# Design review: a nanobody against a bacterial YEATS domain-containing protein

The nanobody covered a surface of loops and adjoining strands on a bacterial YEATS domain-containing protein, where aromatic side chains lay beside backbone groups available for hydrogen bonding. All structures and changes in binding described here were predicted by computation, and none was confirmed by measurement.

Target sequence: MDIQIKQNVIRSSDGRIKYKRFSPNGRDHYHLGVWIDGEERDLDQISFVEYRLHSTFTNPLRRSANRRNNFSITFWTWGMFQIEVTLHLHNGQTQRLSHNLAYQLPADEGNNYVDVSQKEEC

Starting nanobody: QVQLQESGGGLVQAGGSLRLSCVASGRLSSDYTMVWFRQAPGKERKFVAAIGGGQTSYAESVKGRFTISRDNAKNTVHLQMNSLKPEDTAVYYCHSRAIFGDKHYWGKGTQVTVSS

A model of the two together, with the target as the first chain:
């Protein structure tokens, strides 16, 4: 089974990078997506995926059984940390992977970021 | 669960000093920024000082008078407040905020009253 972990910084519908400002000392949080990728036959063997986020997240063990979006999860964060990924196969077997969450943000050009701190977002 | 407990507030004359403490009752690691806020009657809660992620920061109104420090061995954060002014009168709140995740905690506050 050849499974890769993928990630992206999730943008608004107009293409801007969404951020939340939590404090005047400057740790903006960004909307991240993480999912698995691979051959369709390999993905079809997977029943659900567990992602263990940093211990400072509320409910850091996240789960997806949604094969249609490649078992994706989303969350808001700043910085880099390791995510432990557990694939649960339909046959009852498990496979563990490790993913280092790391992303680069484009330079702020004045119009490519949007503050969503007070918006209800899904 | 983490609980934050502030202490060291009270009544002091203008020009005086106070030292506030915030003790955390749980595992707080270097993965949290510790912050002091204050709230005067009828006003919004305002930032005072923060320590975390290898840096400190201060509101402009308190720079040079207040010093934030952290004692990792005692799981405690301090705010040394010197040259106090009546404008510093407020309830002072300790706050912790995760650097990576979404966990955060508030203390119940301690009253500081600066008389002229």
């Amino acid at each position: 089974m050849d499974i890769q972990i993928k990630q992206n910084v999730i943008r608004s519908s107009d293409g801007r990078i969404k951020y939340k400002r939590f404090s005047p000392n400057g740790r903006d949080h960004y909307h991240l997506g993480v999912w698995i990728d691979g051959e369709e036959r390999d993905l079809d063997q997977i029943s659900f995926v567990e992602y263990r986020l940093h211990s400072t997240f509320t409910n850091p063990l996240r789960r997806s059984a949604n094969r249609r979006n490649n078992f994706s999860i989303t969350f808001w964060t700043w910085g880099m940390f390791q995510i432990e990924v557990t694939l649960h196969l339909h046959n009852g077997q498990t496979q563990r992977l490790s993913h280092n969450l790391a992303y680069q943000l484009p330079a702020d050009e004045g119009n490519n970021y949007v503050d969503v701190s007070q918006k209800e977002e899904c | 669960q983490v609980q934050l407990q502030e202490s060291g507030g009270g009544l002091v004359q203008a020009g005086g000093s106070l030292r506030l403490s915030c003790v955390a009752s749980g595992r707080l690691s270097s993965d949290y920024t510790m912050v002091w806020f204050r709230q005067a009657p009828g006003k919004e809660r305002k930032f005072v000082a923060a320590i975390g992620g290898g840096q400190t920061s201060y509101a402009e109104s308190v720079k040079g008078r207040f010093t934030i420090s952290r004692d990792n061995a005692k799981n405690t954060v301090h705010l040394q407040m010197n040259s106090l002014k009546p404008e510093d009168t407020a309830v002072y709140y300790c706050h912790s905020r995760a650097i990576f995740g979404d966990k955060h905690y508030w203390g119940k506050g301690t009253q500081v009253t600066v008389s002229s």

Residues are numbered sequentially along each chain, without an antibody numbering scheme. At the start, CDR3 made most of the contacts: binder F100 lay among target H54, W78, G79 and F81, while binder G101, D102 and K103 ran along the target loop from S55 to T58. Each variant was built on the current lead, initially this starting design.

1. In this model, A50→M in CDR2 appeared to leave the nanobody better at binding the target. The alanine had made no steady contact, whereas methionine just reached target S23, N25 and G26. A longer, flexible side chain probably helped fill the space beside that loop, although the contact was light. The variant became the current lead.

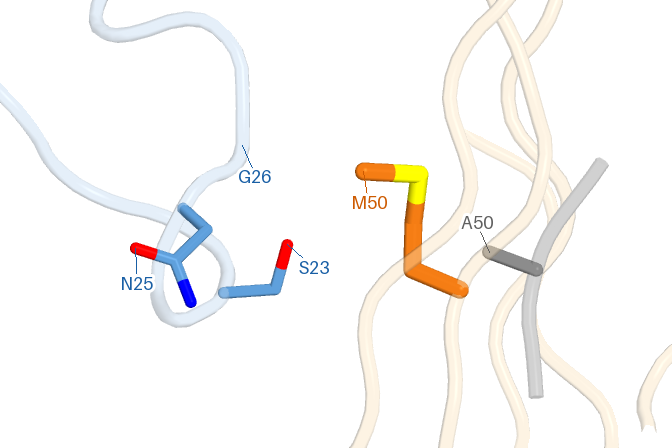
A50→M beside target S23, N25 and G26, with the old side chain gray, the new one orange and target residues blue. In every panel, a dashed line is a polar contact in that particular model; the text counts only contacts that most of the models share.

2. Judged against the current lead, D31→N/F100→T/G101→Q, spanning CDR1 and CDR3, conferred greatly diminished predicted binding and was dropped. Binder D31 had rested on target H54, F100 had occupied the aromatic patch around target W78 and F81, and G101 had made a backbone hydrogen bond to target T56. The variant could not be placed reliably on the target. Lost hydrophobic contact and lost glycine flexibility were both plausible causes, but could not be separated.

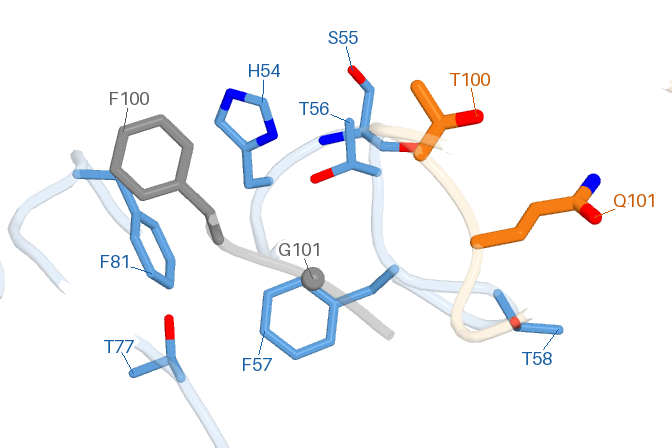
F100→T and G101→Q laid onto the earlier design's pose, near target H54, T56, T77 and F81.

3. Under G101→P in CDR3, the interface was predicted to become much weaker, so glycine stayed. Its backbone had hydrogen-bonded to target T56, and no dependable binding arrangement emerged with proline. Proline lacks an amide hydrogen and sharply restricts backbone angles, either of which could have kept CDR3 from following the target loop.

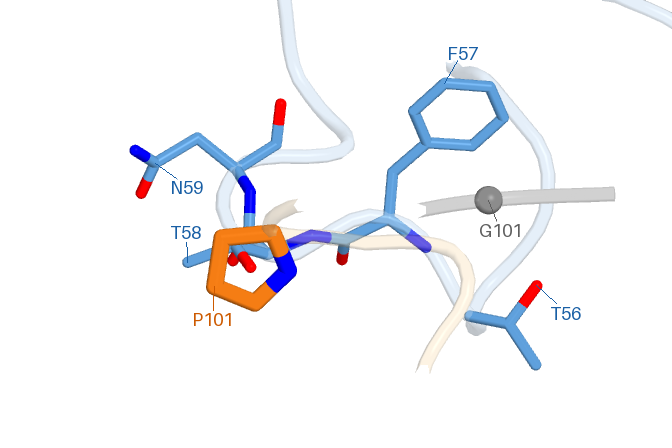
G101→P overlaid on the earlier pose, with target T56, F57, T58 and N59.

4. The A98→Q variant was set against the current lead, and its computed binding was far inferior. This CDR3 alanine had sat against target T56, while the glutamine variant had no well-defined position on the target. The space probably suited a methyl group and could not accommodate a longer, polar side chain. Alanine was retained.

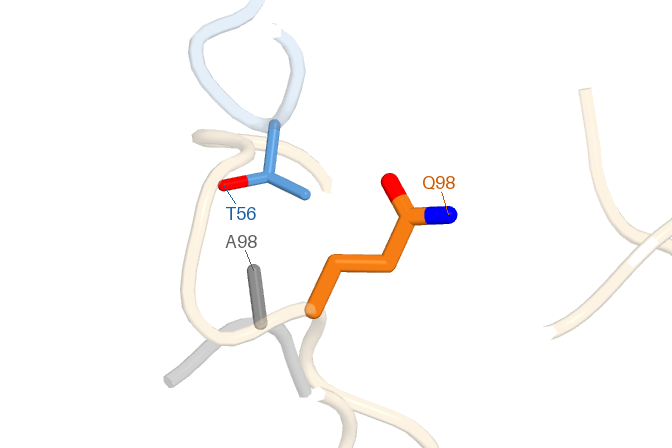
A98→Q beside target T56, shown on the earlier pose.

5. F100→I in CDR3 appeared, in the model, to make the nanobody a better binder. Isoleucine kept the contacts with target H54 and F81 and the backbone hydrogen bond to target T77, but gave up those with W78 and G79. Elsewhere, binder I99 gained contact with target R27 and binder D102 formed a salt bridge with target R62, while binder D31 eased away from target H54. A smaller side chain that was still hydrophobic may have let the whole loop settle more favorably. This variant became the current lead.

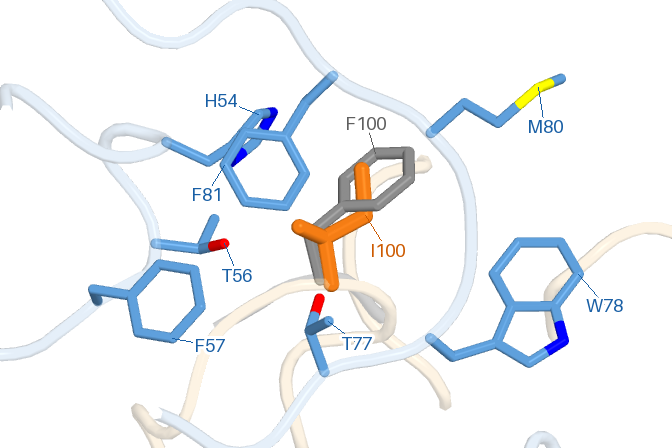
F100→I among target H54, T77, W78 and F81.

6. Compared with the current lead, S57→A in CDR2 conferred essentially no change in predicted binding. Serine had hydrogen-bonded to the backbone of target P24 and touched N25; alanine lay against both without that bond. The hydroxyl therefore seemed dispensable, perhaps because nonpolar contact with the proline made up for it. The lead was unchanged.

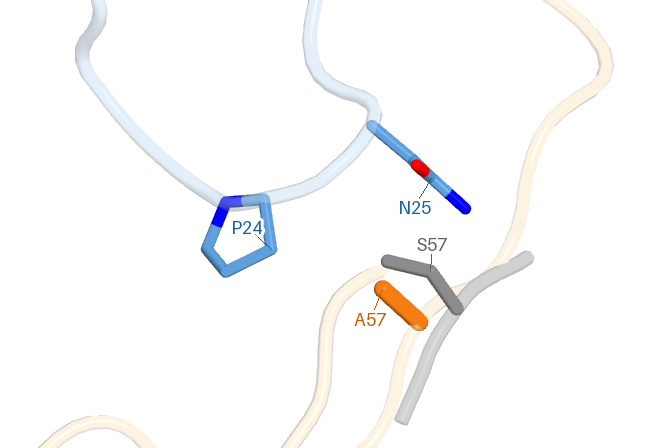
S57→A next to target P24 and N25.

7. With Y32→R in CDR1, the modelled interface became far weaker. Tyrosine had leaned on target T56, and the arginine variant yielded no trustworthy complex. A flexible, charged side chain was probably a poor substitute for a flat ring against this threonine, which CDR3 also gripped. Tyrosine was kept.

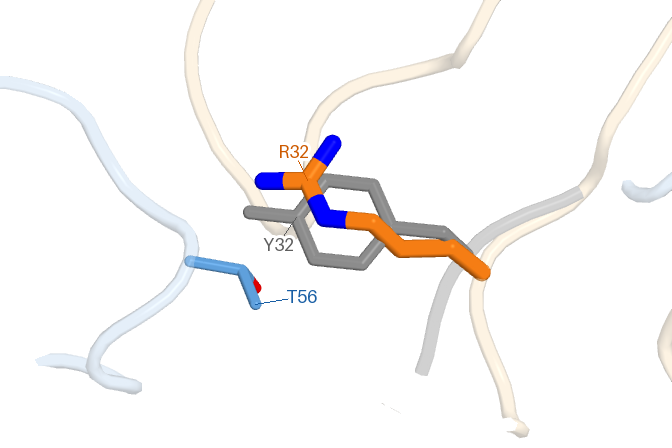
Y32→R placed on the earlier pose, beside target T56.

8. Set against the current lead, D31→T/I99→V/K103→L was inferior in predicted binding and was not kept. Binder T31 grazed only target T56, where aspartate had also grazed H54. In CDR3, V99 preserved isoleucine's contacts with target R27, H29 and W78. Binder L103 kept the backbone pairing with target T56 and still lay along T56 to T58, but lost lysine's hydrogen bond to the backbone of target S55. That loss may have mattered, though none of the replacements was isolated.

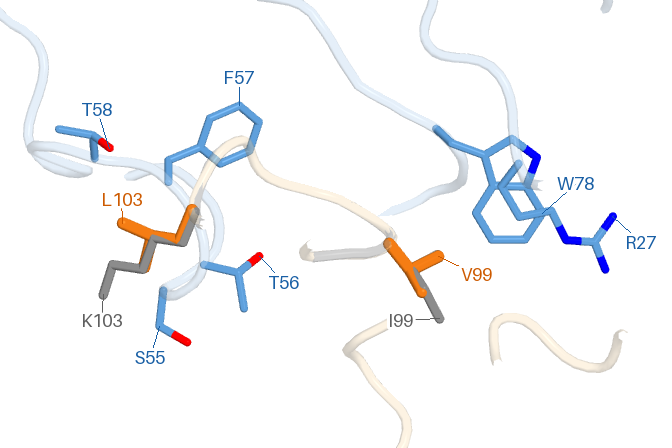
K103→L and I99→V with target R27, S55, T56, F57, T58 and W78.

9. In this model, Q55→T/S57→A/I99→M appeared to improve binding. In CDR2, T55 brushed target N25 but no longer R27, and A57 again traded a hydrogen bond for close contact with target P24. In CDR3, M99 lay against target R27 and W78 and kept the backbone hydrogen bond to H29, as isoleucine had. The new contacts arose next door: the binder's own T56 gained a backbone hydrogen bond to target N25, and binder I100 reached target W78. Since S57→A alone had been neutral, the gain probably involved T55, M99 or the combination. All three replacements were carried forward.

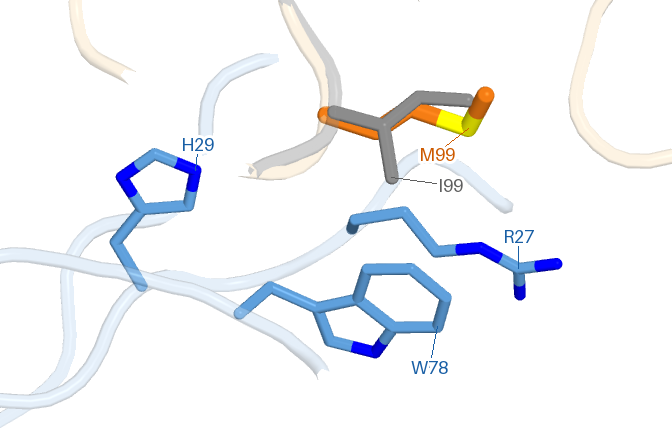
I99→M beside target R27, H29 and W78.

10. Judged against the new lead, D102→V in CDR3 sharply diminished predicted binding. Aspartate had paired backbones with target T56, touched F57, hydrogen-bonded to both the backbone and side chain of T58, and formed the salt bridge with R62. The valine variant found no reliable placement. Its hydrocarbon side chain could supply neither the charge nor the hydrogen bonds of a carboxylate, which likely explained the loss. Aspartate stayed.

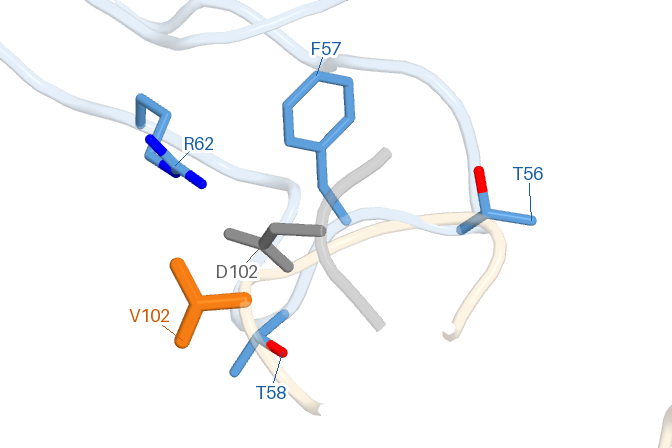
D102→V superimposed on the earlier pose, with target T56, F57, T58 and R62.

11. Under V35→T/M50→Y/G53→Y, in CDR1 and CDR2, the interface was computed to be much weaker. Binder Y50 covered target S23, N25 and G26, where methionine had by now settled against N25. However, binder T35 only skimmed target S23, which valine had contacted firmly, and framework F47 lost its contact with that serine. Binder Y53 merely brushed target R27, without glycine's backbone hydrogen bond. The added rings may have crowded this loop, but individual effects were unresolved. The variant was discarded.

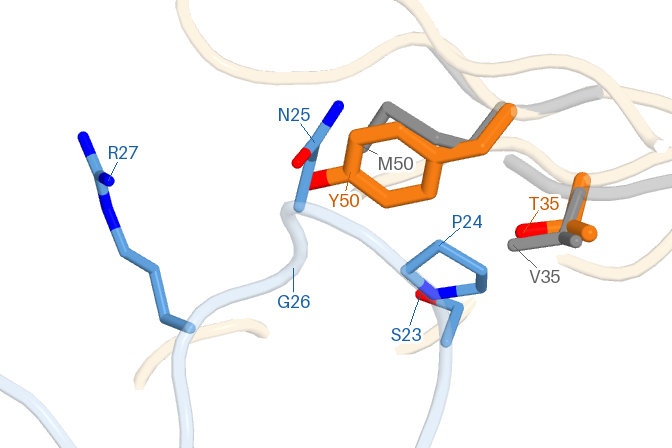
M50→Y and V35→T along target S23, P24, N25, G26 and R27.

12. When D31→F/G53→N/I100→S was set against the current lead, its modelled binding was far inferior, and it was dropped. Binder D31 had only grazed the target, but G53 had made a backbone hydrogen bond to target R27, and I100 had nestled among target H54, W78 and F81. No dependable complex was obtained. Putting a small, polar serine into the aromatic patch was a plausible cause, though the other replacements could have contributed.

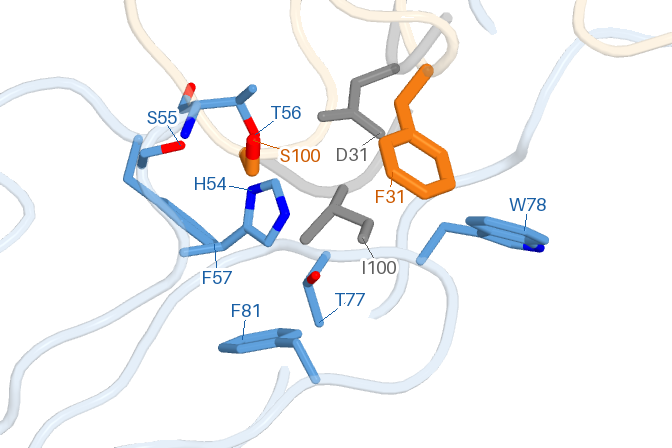
I100→S and D31→F laid onto the earlier pose, near target H54, T56, W78 and F81.

13. In the model, R97→F in CDR3 appeared to leave the nanobody much worse at binding. Phenylalanine kept arginine's contact with target F22 and added S23, and binder H104 also came against F22. Meanwhile, binder T56 lost its backbone hydrogen bond to target N25. These contacts did not readily explain so large a decline. Arginine was retained.

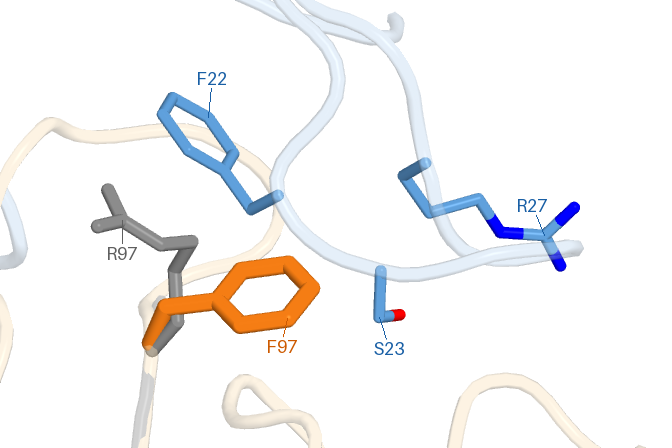
R97→F with target F22, S23 and R27.

14. Relative to the current lead, D31→E in CDR1 conferred no appreciable change in computed binding. Aspartate had made only glancing contact with target H54 and T56; the longer glutamate hydrogen-bonded to the former and rested on the latter. Binder V35, however, lost contact with target S23. The changes may have offset each other, or the new bond may have offered little over bonding to water. Aspartate remained.

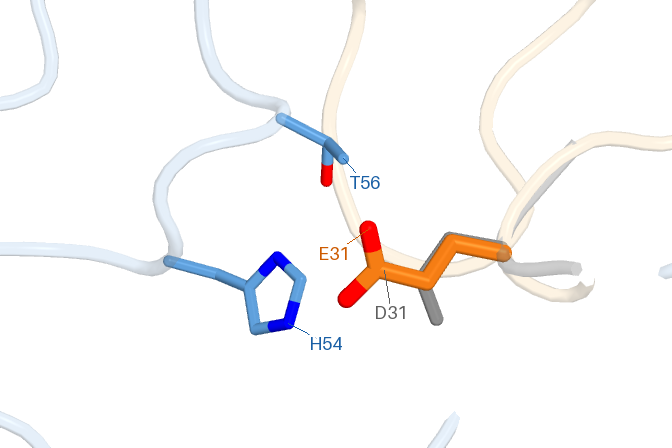
D31→E beside target H54 and T56.

15. Under I100→T in CDR3, the predicted interface became far weaker. Isoleucine had contacted target H54, W78 and F81 and made a backbone hydrogen bond to T77, whereas threonine scarcely reached W78. The nanobody shifted, losing the links from binder T56 to target N25, binder A57 to target P24 and binder D102 to target R62. Both side chains are beta-branched, so the patch probably needed isoleucine's greater hydrophobic bulk. Isoleucine stayed.

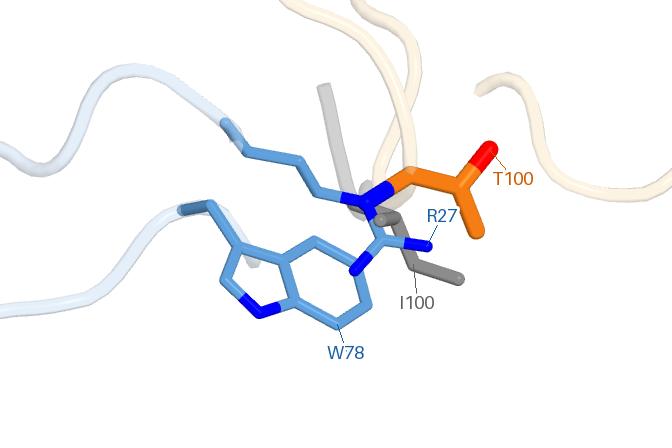
I100→T near target R27 and W78, with the old binder laid onto the new pose.

16. The M50→A/G53→I/R97→F variant was compared with the current lead, and its predicted binding was far inferior. In the lead, these CDR2 and CDR3 positions had engaged target N25, R27 and F22, respectively; the variant could not be positioned with confidence. It undid one favorable replacement and repeated an unfavorable one, so it revealed little about G53→I itself. None was kept.

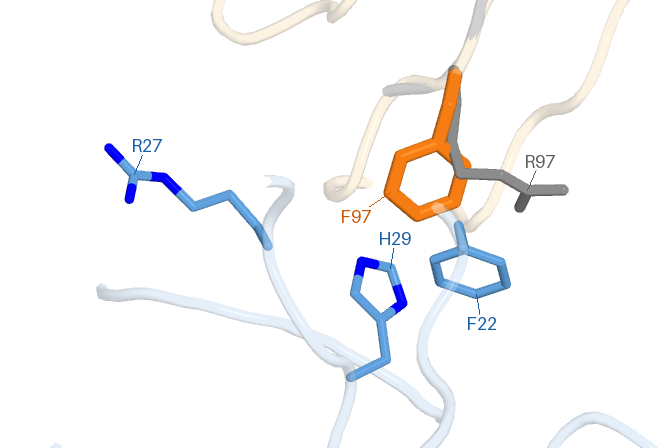
R97→F on the earlier pose, with target F22, R27 and H29.

17. In this model, I100→F, restoring the original CDR3 residue, appeared to leave the nanobody worse at binding. Phenylalanine kept isoleucine's contacts and added target G79, and binder D31 moved back onto target H54. Yet binder A57 lost target P24, and binder D102 lost its salt bridge to target R62. This mirrored variant 5, suggesting that the ring fitted locally at the expense of contacts elsewhere. Isoleucine was retained.

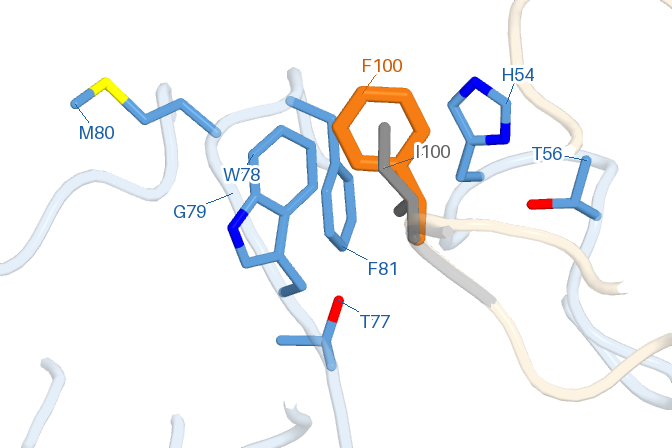
I100→F among target H54, T77, W78, G79 and F81.

The best design overall was variant 9, which carried A50→M/Q55→T/S57→A/I99→M/F100→I. It was predicted to bind far better than the starting nanobody, and its interface was modelled with confidence.

Final sequence: QVQLQESGGGLVQAGGSLRLSCVASGRLSSDYTMVWFRQAPGKERKFVAMIGGGTTAYAESVKGRFTISRDNAKNTVHLQMNSLKPEDTAVYYCHSRAMIGDKHYWGKGTQVTVSS

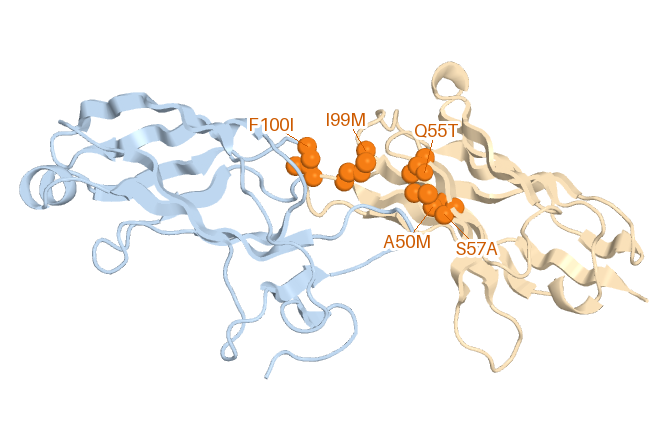
The whole final complex, with the target pale blue, the binder pale orange and side chains that differ from the start as orange spheres.

The predictions favored an interface carried by CDR3. Binder position 100 needed a medium-sized hydrophobic side chain against target H54, W78 and F81: isoleucine did better than phenylalanine and far better than threonine. Around target T56, they favored an aromatic Y32, a small A98 and a flexible G101 on the binder, with the carboxylate of D102 reaching target T58 and R62. Binder R97 was strongly preferred to phenylalanine beside target F22. Binder M99, K103 and G53 made useful-looking contacts, but their positions were changed only in combinations.

Along target S23 to R27, the predictions favored methionine over alanine at binder position 50 and accepted serine or alanine at 57. Near target H54, binder position 31 took either acidic residue. The changes to avoid, on this computed evidence, were a small polar residue at binder position 100, proline at 101, valine at 102, glutamine at 98, arginine at 32 and, less certainly, added bulk at 53.